The target is a GSKIP domain-containing protein from Schizosaccharomyces.

Target sequence: MSNQQYQIELENAYCEFRNGLKEMSKKEDYLKVVTNEQVEATLAWENGEWVWEEQQGEGEEVELKKRFPTCESALLTMSPSFQRWFHNQLASRLSSLAQ

Starting nanobody, numbered sequentially along the chain: QVQLQESGGGLVQAGGSLRLSCAASGNGFVEILNGWYRQAPGKERELVASITIFGNTYYADSVKGRFTISRDNAKNTVYLQMNSLKPEDTAVYYCAALVLLPGGGGFSIRGLTAYWGQGTQVTVSS

Co-folded model of the target and the binder:
């Protein structure tokens, strides 16, 4: 993925998903998130995948590191509150498009 | 474009089971979310169960432990297994999908296209 496309992906993820999280910040080369479960993590594109990386306070070791094909797949898998929020957004979208 | 076809509704006695199916047909689409909704007379349409493309599921509290949503990607078909049915489960059941069509840029919820099935009646007699 080109750097220009990556910046578009970071901005899109921030705009689409920030309201499903306690906090979300777009940084220069990654997203910083705090879930409503109070999990602090980063999301960044590395070698063809999105990498979810949790930090256990200050230190050198990563508590959890996982790879996902998309930004939303990481959030959906790692945050039950985000999954509920995301589903509610889709249900609201479906309701607005009802026959 | 995508078409959704429900099947498996009908009349069943309380305590019985039904399996609803929702077959999707069309070209070049990706279903991001599949859901089953229901609407009883005089009530608002409510979400019963949903499943994401990644297999994550959600259930309404009123059906947890009794209903199971699943997906067969090879057949583009979503199922709702309904066990221990109660008269209050009586409703028209609708399958729905939010779909990503080819040619899109980045992901956007507002860019997803919604499709709904025609509905199938489930009636649970006491």
């Amino acid at each position: 993925m080109s750097n220009q496309q990556y910046q578009i992906e970071l901005e899109n993820a921030y705009c689409e998903f920030r309201n499903g999280l306690k906090e979300m910040s777009k940084k220069e080369d990654y997203l910083k998130v705090v879930t409503n479960e109070q999990v602090e993590a980063t999301l960044a594109w590395e070698n063809g995948e999105w990498v979810w990386e949790e930090q256990q306070g200050e230190g050198e070791e990563v508590e959890l590191k996982k790879r996902f094909p998309t930004c939303e797949s990481a959030l959906l898998t790692m945050s039950p509150s985000f999954q509920r929020w995301f589903h509610n957004q889709l249900a609201s979208r479906l309701s607005s498009l009802a026959q | 474009q995508v078409q959704l076809q429900e099947s498996g509704g009908g009349l069943v006695q309380a305590g019985g089971s039904l399996r609803l199916s929702c077959a999707a047909s069309g070209n070049g689409f990706v279903e991001i979310l599949n859901g089953w909704y229901r609407q009883a007379p005089g009530k608002e349409r409510e979400l019963v169960a949903s499943i994401t493309i990644f297999g994550n599921t959600y259930y309404a509290d009123s059906v947890k432990g009794r209903f199971t949503i699943s997906r067969d990607n090879a057949k583009n078909t979503v199922y709702l297994q309904m066990n221990s049915l109660k008269p209050e489960d009586t409703a028209v059941y609708y399958c729905a999908a939010l779909v990503l069509l080819p040619g899109g840029g980045g992901f956007s919820i507002r860019g997803l296209t919604a499709y709904w099935g025609q509905g199938t009646q489930v009636t649970v007699s006491s």

All structures and outcomes here are computed predictions, untested by experiment.

## Mutant 1: Asn56 and Arg110

For Asn56 to Leu in the binder's CDR2, with Arg110 to Lys in CDR3, the model expected binding to rise. Leu56 still lay against target Gln83, and Lys110 kept the backbone hydrogen bond to target Arg93. The gains were elsewhere: binder Ile32 and Leu98 reached target Leu90 and Arg93, respectively, and binder Tyr37 hydrogen-bonded to target Ser95. The nanobody may have settled more closely, though neither mutation could be credited alone. This mutant became the reference, the design on which further mutations were made.

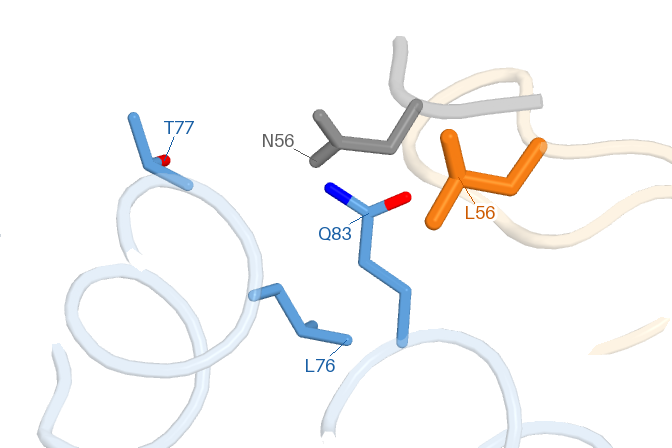
Asn56 to Leu, with the old side chain in gray, the new one in orange, and target Leu76, Thr77 and Gln83 in blue. The close-ups each come from a single predicted structure, whose polar contacts are dashed; only those that persist from model to model count as bonds in the text.

## Mutant 2: Leu33 and Leu112

When Leu33 to Ile in CDR1 and Leu112 to Met in CDR3 were introduced into the reference, predicted binding declined. Leu33 had rested against target Leu90, Ala91 and Leu94, while Leu112 had made a backbone hydrogen bond to target Arg93. The mutant could not be placed reliably on the target, so its contacts offered no explanation. Both mutations were dropped.

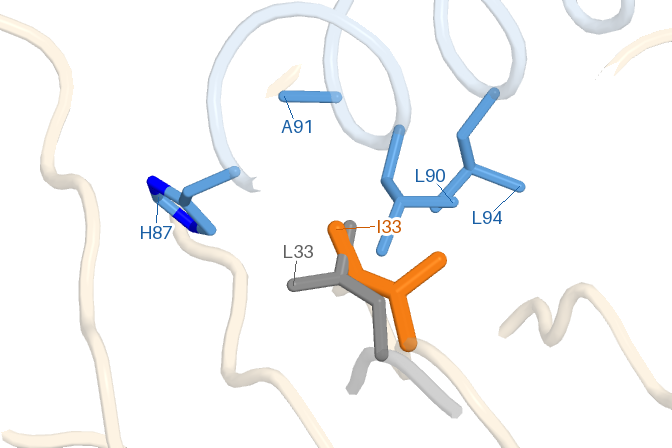
Leu33 to Ile, with target His87, Leu90, Ala91 and Leu94.

## Mutant 3: Ile32

In silico, the affinity of the Ile32 to Leu mutant was on par with the reference. This CDR1 side chain had packed against target Leu90, which the leucine only grazed. Binder Ile109 also lost that contact, while binder Thr52 and Leu56 picked up target His87. Gains and losses may have cancelled, and Ile32 stayed.

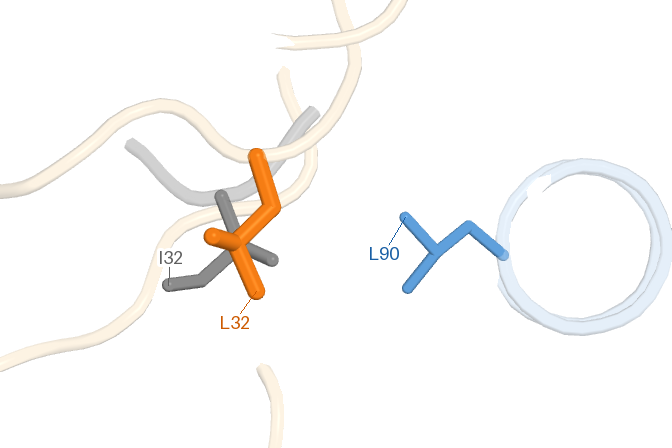
Ile32 to Leu, beside target Leu90.

## Mutant 4: Ser108

According to the prediction, the Ser108 to Tyr mutant bound no differently from the reference. The CDR3 serine had hydrogen-bonded to target Glu16. Tyrosine bonded to target Asn12 instead and lay against both residues. Trading one polar partner for another apparently brought no net benefit, even with the ring's extra surface, and the serine was kept.

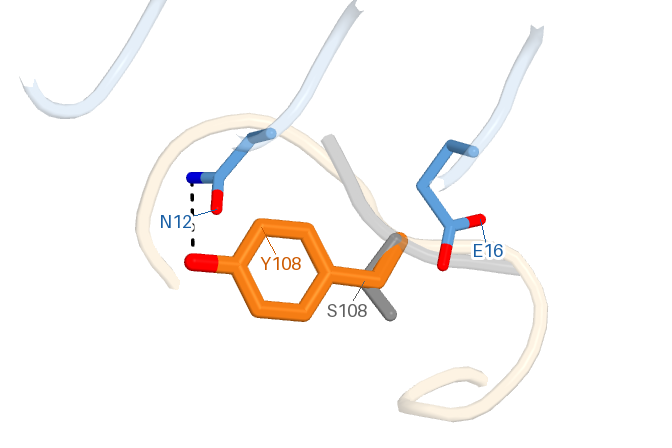
Ser108 to Tyr, with target Asn12 and Glu16.

## Mutant 5: Leu33, Leu56 and Ala97

The mutant combining Leu33 to Ser, Leu56 to His and Ala97 to Ile probably bound worse, going by the model. In the reference, Leu33 covered target Leu90, Ala91 and Leu94, Leu56 met target Gln83, and Ala97 in CDR3 scarcely reached target Leu94. A small polar serine would plausibly cover that nonpolar patch poorly, but with three mutations and no dependable pose, this remained conjecture. None was kept.

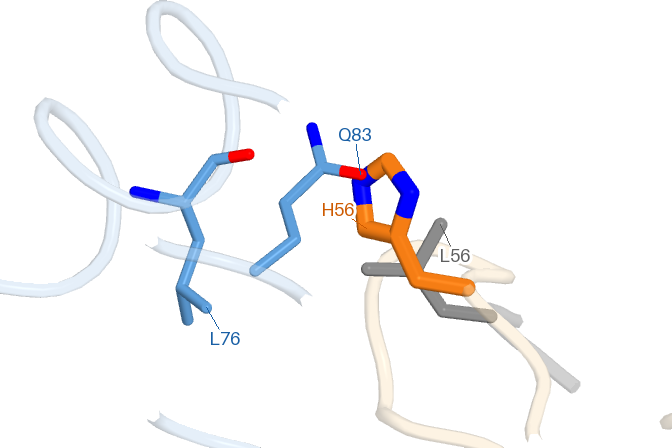
Leu56 to His, with target Leu76 and Gln83.

## Mutant 6: Tyr58 and Leu112

Tyr58 to Thr with Leu112 to Asp appeared detrimental to predicted binding. The first mutation removed a CDR2 ring that had leaned on target His87. The second put a charge on a residue whose bond to target Arg93 had come through the backbone. The model found no convincing arrangement for the complex, leaving the cause open, and the reference stood.

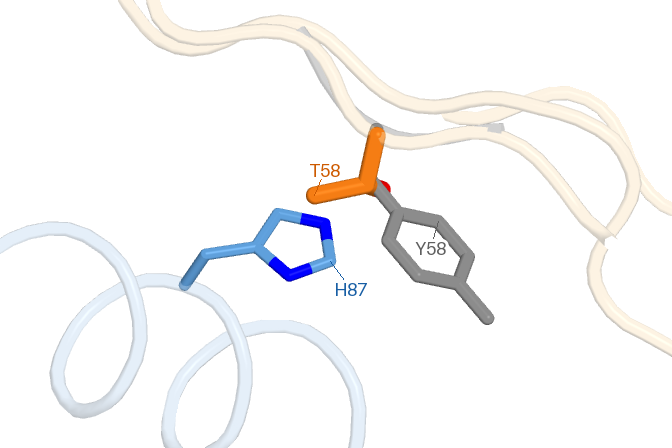
Tyr58 to Thr beside target His87, with the mutant laid onto the reference pose.

## Mutant 7: Ile109

For Ile109 to Phe in CDR3, the model expected stronger binding. Isoleucine had touched target Gln89, Leu90 and Arg93. Phenylalanine kept the packing on Gln89 and Leu90 and extended it to target Glu16, Phe17, Trp85 and Phe86. The backbone still bonded to target Glu16 and now to Arg93 too, while binder Thr52 and Leu56 closed onto target His87. The larger ring probably filled this partly aromatic site better than isoleucine had. This mutant became the reference.

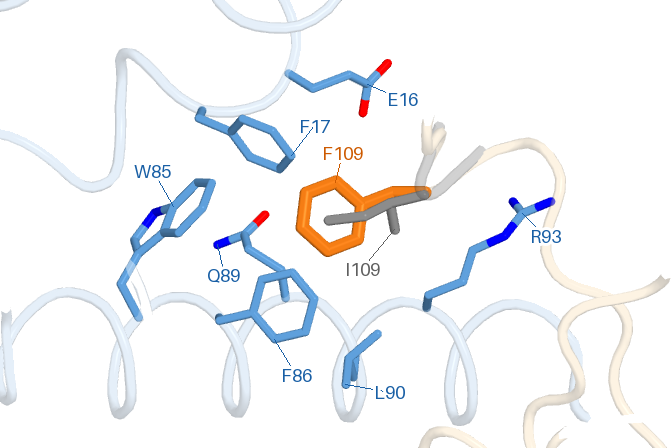
Ile109 to Phe, among target Glu16, Phe17, Trp85, Phe86, Gln89, Leu90 and Arg93.

## Mutant 8: Gly106 and Phe109

When Gly106 to Lys and Phe109 to Val were introduced into CDR3, predicted binding fell sharply. Lys106 formed a salt bridge with target Glu9, where glycine had only brushed target Asn12. Val109, however, retained just target Gln89 and Arg93, losing the aromatic contacts and the backbone bond to Glu16. Binder Phe107 also lost its bond to target Asn12 and its packing on target Phe17. Valine may have been too short to seat the loop, though it was not tested alone. Both mutations were discarded.

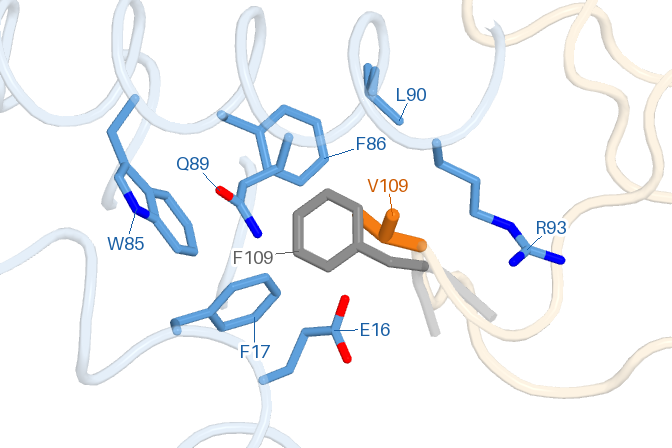
Phe109 to Val, with target Glu16, Phe17, Trp85, Phe86, Gln89, Leu90 and Arg93.

## Mutant 9: Gly35

The computed affinity of the Gly35 to Arg mutant declined relative to the reference. The CDR1 glycine had hardly touched target Leu94, whereas arginine lay against both it and target Ala91. In exchange, binder Tyr37 and Ala96 lost their hold on Leu94, and binder Thr52 left target His87. The long side chain seemed to crowd out existing packing, so Gly35 stayed.

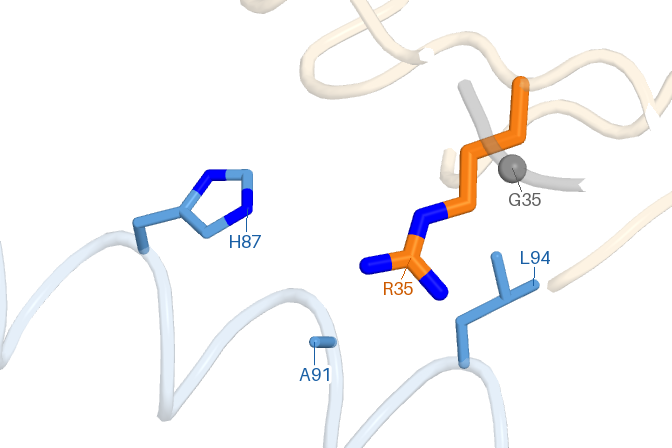
Gly35 to Arg, with target His87, Ala91 and Leu94.

## Mutant 10: Leu33 and Gly35

According to the prediction, the mutant with Leu33 to Ile and Gly35 to Tyr bound worse than the reference. Tyr35 met target Leu94 and hydrogen-bonded to the backbone of target Leu90, but Ile33 held only Leu90, giving up target Ala91 and Leu94. Either bulk at position 35 or isoleucine's branching close to the backbone could have spoiled the fit. Neither was carried forward.

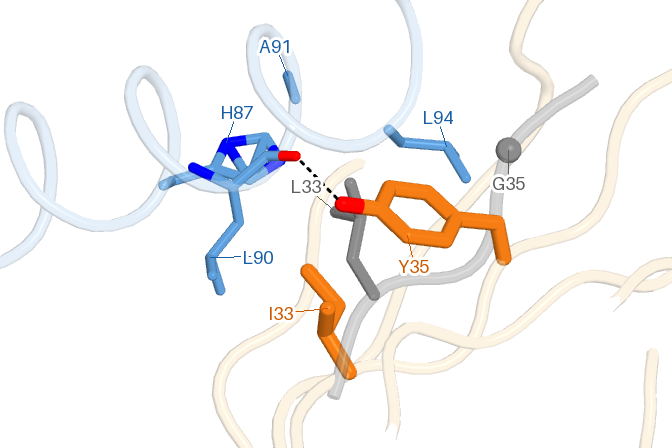
Leu33 to Ile and Gly35 to Tyr, with target His87, Leu90, Ala91 and Leu94.

## Mutant 11: Ser50, Leu98 and Ser108

With Ser50 to Thr, Leu98 to Trp and Ser108 to Arg, the nanobody was predicted to bind far worse. Ser50 in CDR2 had hydrogen-bonded to target His87, Leu98 in CDR3 had nestled among target Leu90, Arg93 and Leu94, and Ser108 had only skimmed target Glu16. Tryptophan may have been too large for the leucine's place, but there was no trustworthy pose to show it. The reference was unchanged.

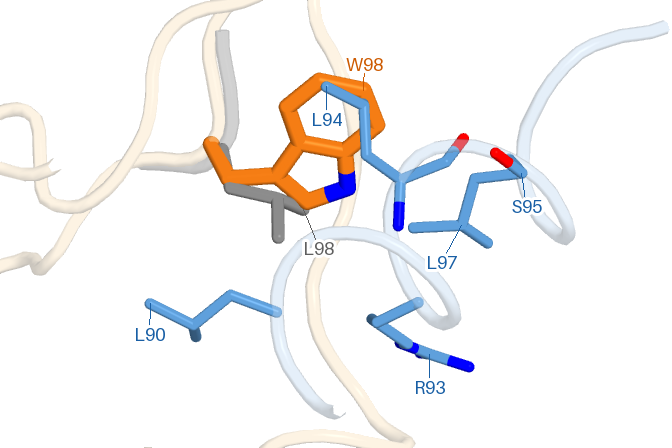
Leu98 to Trp, with the mutant laid onto the reference pose beside target Leu90, Arg93, Leu94, Ser95 and Leu97.

## Mutant 12: Thr52 and Leu112

Thr52 to Ser with Leu112 to Gly appeared highly detrimental to modelled binding. Without threonine's methyl group, the CDR2 residue nearly lost touch with target His87. Leu112 had sat loosely by target Leu90, Arg93 and Leu97, and glycine made a backbone bond to Arg93. These modest changes did not explain so large a drop, although glycine might have loosened CDR3. Both mutations were dropped.

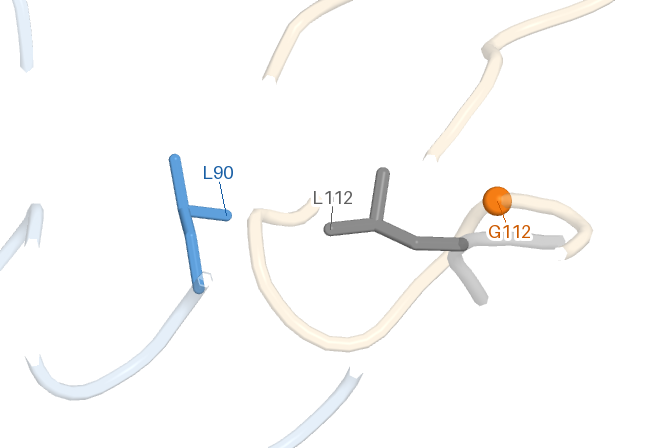
Leu112 to Gly, with target Leu90.

## Mutant 13: Ile32, Phe54 and Leu56

For Ile32 to Tyr, Phe54 to Ile and Leu56 to Phe together, the model expected binding to rise. Tyr32 kept the contact with target Leu90, added target Phe86 and Glu72, and hydrogen-bonded to that glutamate. In CDR2, Ile54 kept target Leu76 and gained Gln83, while Phe56 added target Arg84 to the existing Gln83 and His87.

A ring tipped with a hydroxyl plausibly suited a nonpolar patch edged by an acid. All three positions broadened their contacts, however, so none could take sole credit. This mutant became the reference.

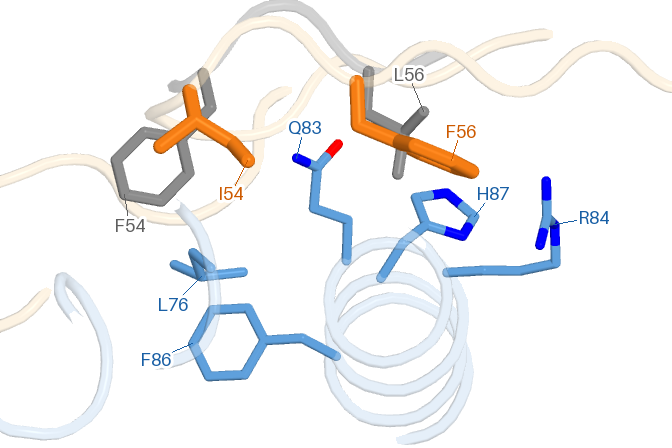
Leu56 to Phe and Phe54 to Ile, with target Leu76, Gln83, Arg84, Phe86 and His87.

## Mutant 14: Tyr32 and Phe56

When Tyr32 to Gly and Phe56 to Tyr were introduced, predicted binding dropped steeply. Gly32 lost target Glu72 and Phe86 and scarcely reached Leu90. Tyr56 left target Gln83, Arg84 and His87 for Leu76 and Thr77, hydrogen-bonding to the threonine, and binder Leu33 slipped off target Leu94. Removing one ring and relocating the other probably cost more than the new bond returned. Neither mutation was kept.

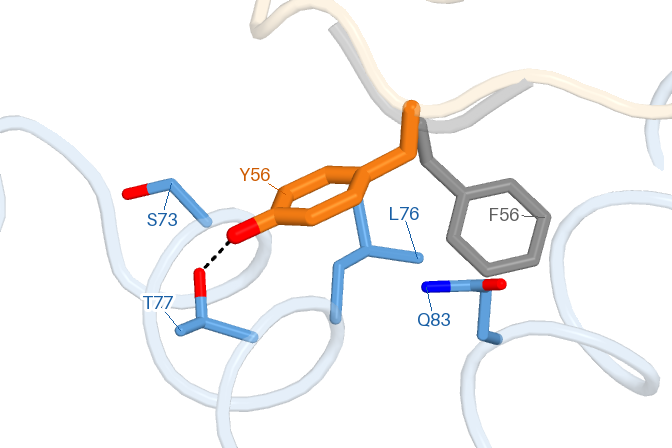
Phe56 to Tyr, with the old binder laid onto the new pose beside target Ser73, Leu76, Thr77 and Gln83.

## Mutant 15: Ser50, Phe56 and Phe107

In silico, the affinity of the mutant carrying Ser50 to Asn, Phe56 to Ala and Phe107 to Ser fell far below the reference. Asn50 preserved the hydrogen bond to target His87, but Ala56 reached only target Gln83. In CDR3, Ser107 touched target Asn12 alone, where the ring had covered target Phe17, Glu72 and Phe86. Binder Tyr32, Leu33 and Tyr37 lost contacts too. Losing both aromatic side chains seemed the likeliest cause, and the reference stood.

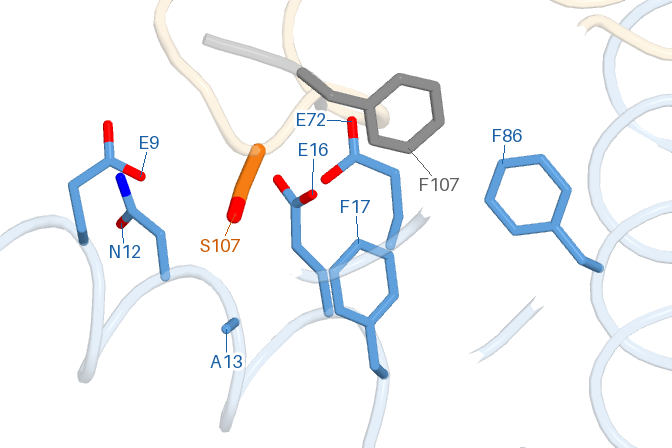
Phe107 to Ser, with target residues including Asn12, Glu16, Phe17, Glu72 and Phe86.

## Mutant 16: Gly106 and Phe109

According to the prediction, the mutant with Gly106 to Arg and Phe109 to Leu bound better than the reference. Glycine had made no lasting contact, whereas Arg106 lay along target Glu9 and Asn12 and formed a salt bridge with the glutamate. Leu109 gave up the target's aromatic residues but held Gln89, Leu90, Arg93 and the backbone bond to Glu16. Binder Phe107 spread onto target Glu16 and Leu90, and binder Ser108 hydrogen-bonded to Glu16.

The lysine and valine of mutant 8 had also given a salt bridge, so that alone was apparently not enough. Leucine perhaps kept the loop seated where valine could not. Both mutations entered the reference.

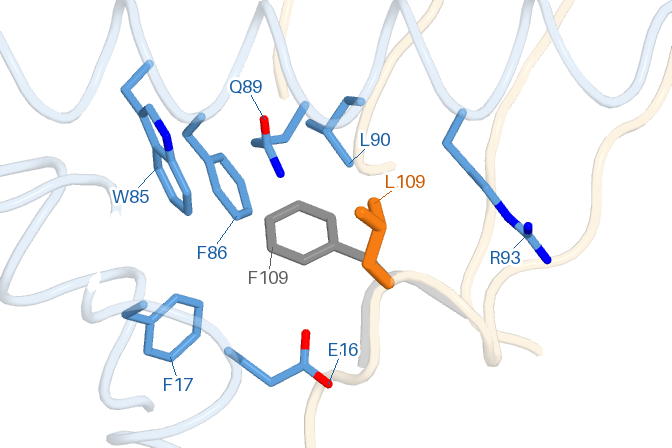
Phe109 to Leu, with target Glu16, Phe17, Trp85, Phe86, Gln89, Leu90 and Arg93.

## Mutant 17: Leu33

The Leu33 to Arg mutant bound far worse, as the model judged it. Leucine had covered target Leu90, Ala91 and Leu94, while arginine found no stable partner. The nanobody shifted, breaking the hydrogen bonds from its Tyr37 to target Ser95 and from its Ser50 to target His87. This single mutation suggested that the nonpolar patch could not accommodate a long, charged side chain here. Leu33 stayed.

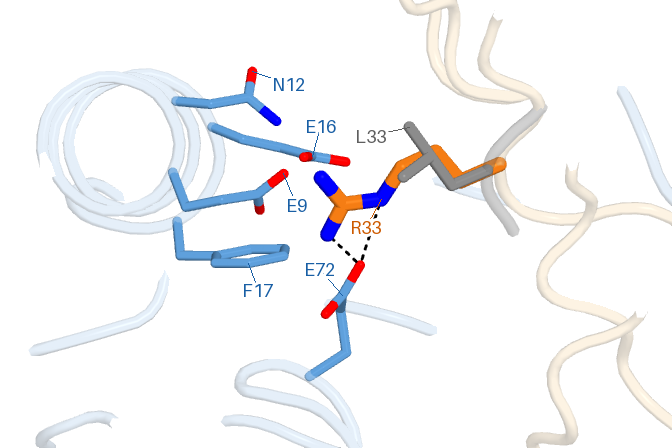
Leu33 to Arg, with the old binder laid onto the new pose and target Glu9, Asn12, Glu16, Phe17 and Glu72 drawn.

## Mutant 18: Thr52, Tyr58 and Ala97

Together, Thr52 to Asp, Tyr58 to Phe and Ala97 to Ser appeared inconsequential for predicted binding. Asp52 stayed against target His87 and added a hydrogen bond to it. Phe58 met that histidine as tyrosine had, suggesting that the hydroxyl was dispensable, and Ser97 remained at the fringe of target Leu94. Binder Phe56 lost target Gln83 but gained a backbone bond to His87. The exchanges seemed to balance, and the reference was retained.

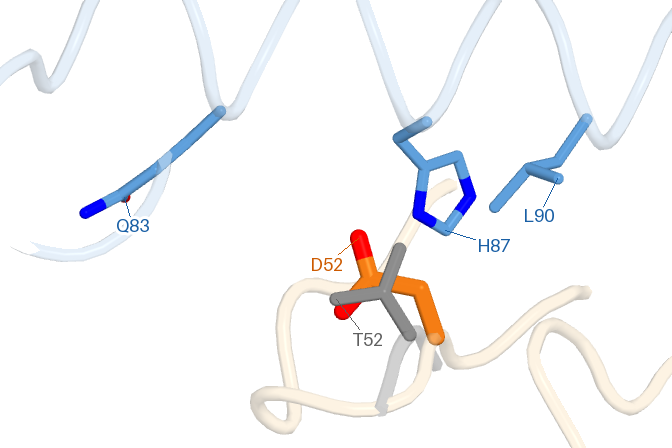
Thr52 to Asp, with target Gln83, His87 and Leu90.

## Mutant 19: Ala97, Phe107 and Leu109

For Ala97 to Trp, Phe107 to Tyr and Leu109 to Asp, the model expected binding to fall a long way. Trp97 still only grazed target Leu94. Tyr107 kept most of the ring's packing but lost target Glu72 and the backbone bond to target Asn12. Asp109 disengaged from the target, and binder Phe56 came off target Arg84 and His87. An acid probably fitted poorly between target Leu90 and the like-charged Glu16, though its effect was not isolated. All three mutations were discarded.

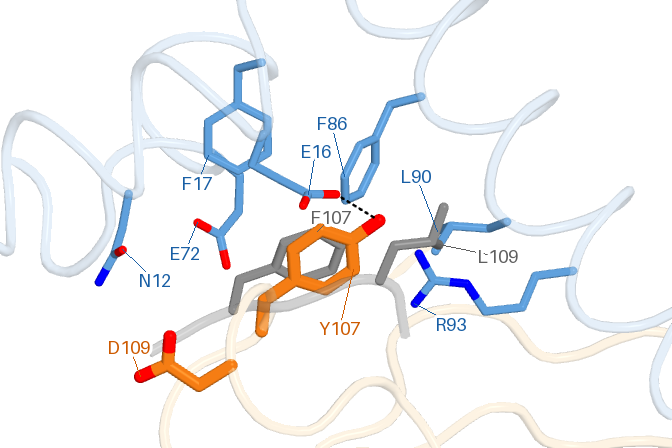
Phe107 to Tyr and Leu109 to Asp, with target Asn12, Glu16, Phe17, Glu72, Phe86, Leu90 and Arg93.

## The resulting design

Mutant 16 was the best design overall, predicted to bind far better than the starting nanobody and with a confidently modelled interface. Its net mutations were Ile32 to Tyr, Phe54 to Ile, Asn56 to Phe, Gly106 to Arg, Ile109 to Leu and Arg110 to Lys.

Final sequence: QVQLQESGGGLVQAGGSLRLSCAASGNGFVEYLNGWYRQAPGKERELVASITIIGFTYYADSVKGRFTISRDNAKNTVYLQMNSLKPEDTAVYYCAALVLLPGGGRFSLKGLTAYWGQGTQVTVSS

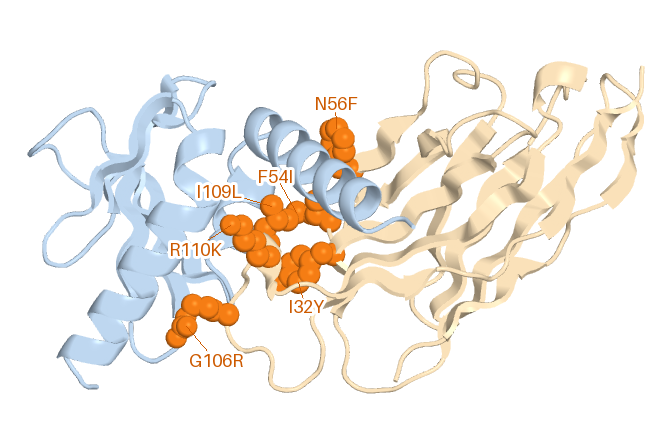
The whole final complex, with the target in pale blue, the binder in pale orange and the side chains that differ from the start as orange spheres.

## What this target wants from a binder

The predictions favored nonpolar cover for the target's helical surface around Leu90, Ala91 and Leu94, supplied by binder Leu33 and Leu98 with Ala96 and the framework's Tyr37 and Trp116. Around target His87, they favored a hydrogen bond from binder Ser50 and packing from Thr52, Phe56 and an aromatic ring at position 58. Binder Tyr32 linked the nonpolar surface to target Glu72.

In CDR3, the favored arrangement put Phe107 against target Phe17 and Phe86 and a sizeable hydrophobic residue at position 109, with backbone bonds from the loop to target Asn12, Glu16 and Arg93. Phenylalanine at 109 improved predicted binding on its own, and leucine did better still when paired with Arg106 facing target Glu9.

The predictions went against arginine at binder position 33 and bulk at 35. They also disfavored every combination that replaced Leu33 or Leu112, put valine or aspartate at 109, or cut the rings at 32, 56 and 107 down to small residues, although individual blame there was uncertain. A new salt bridge or hydrogen bond did not rescue predicted binding when much of the hydrophobic packing was lost.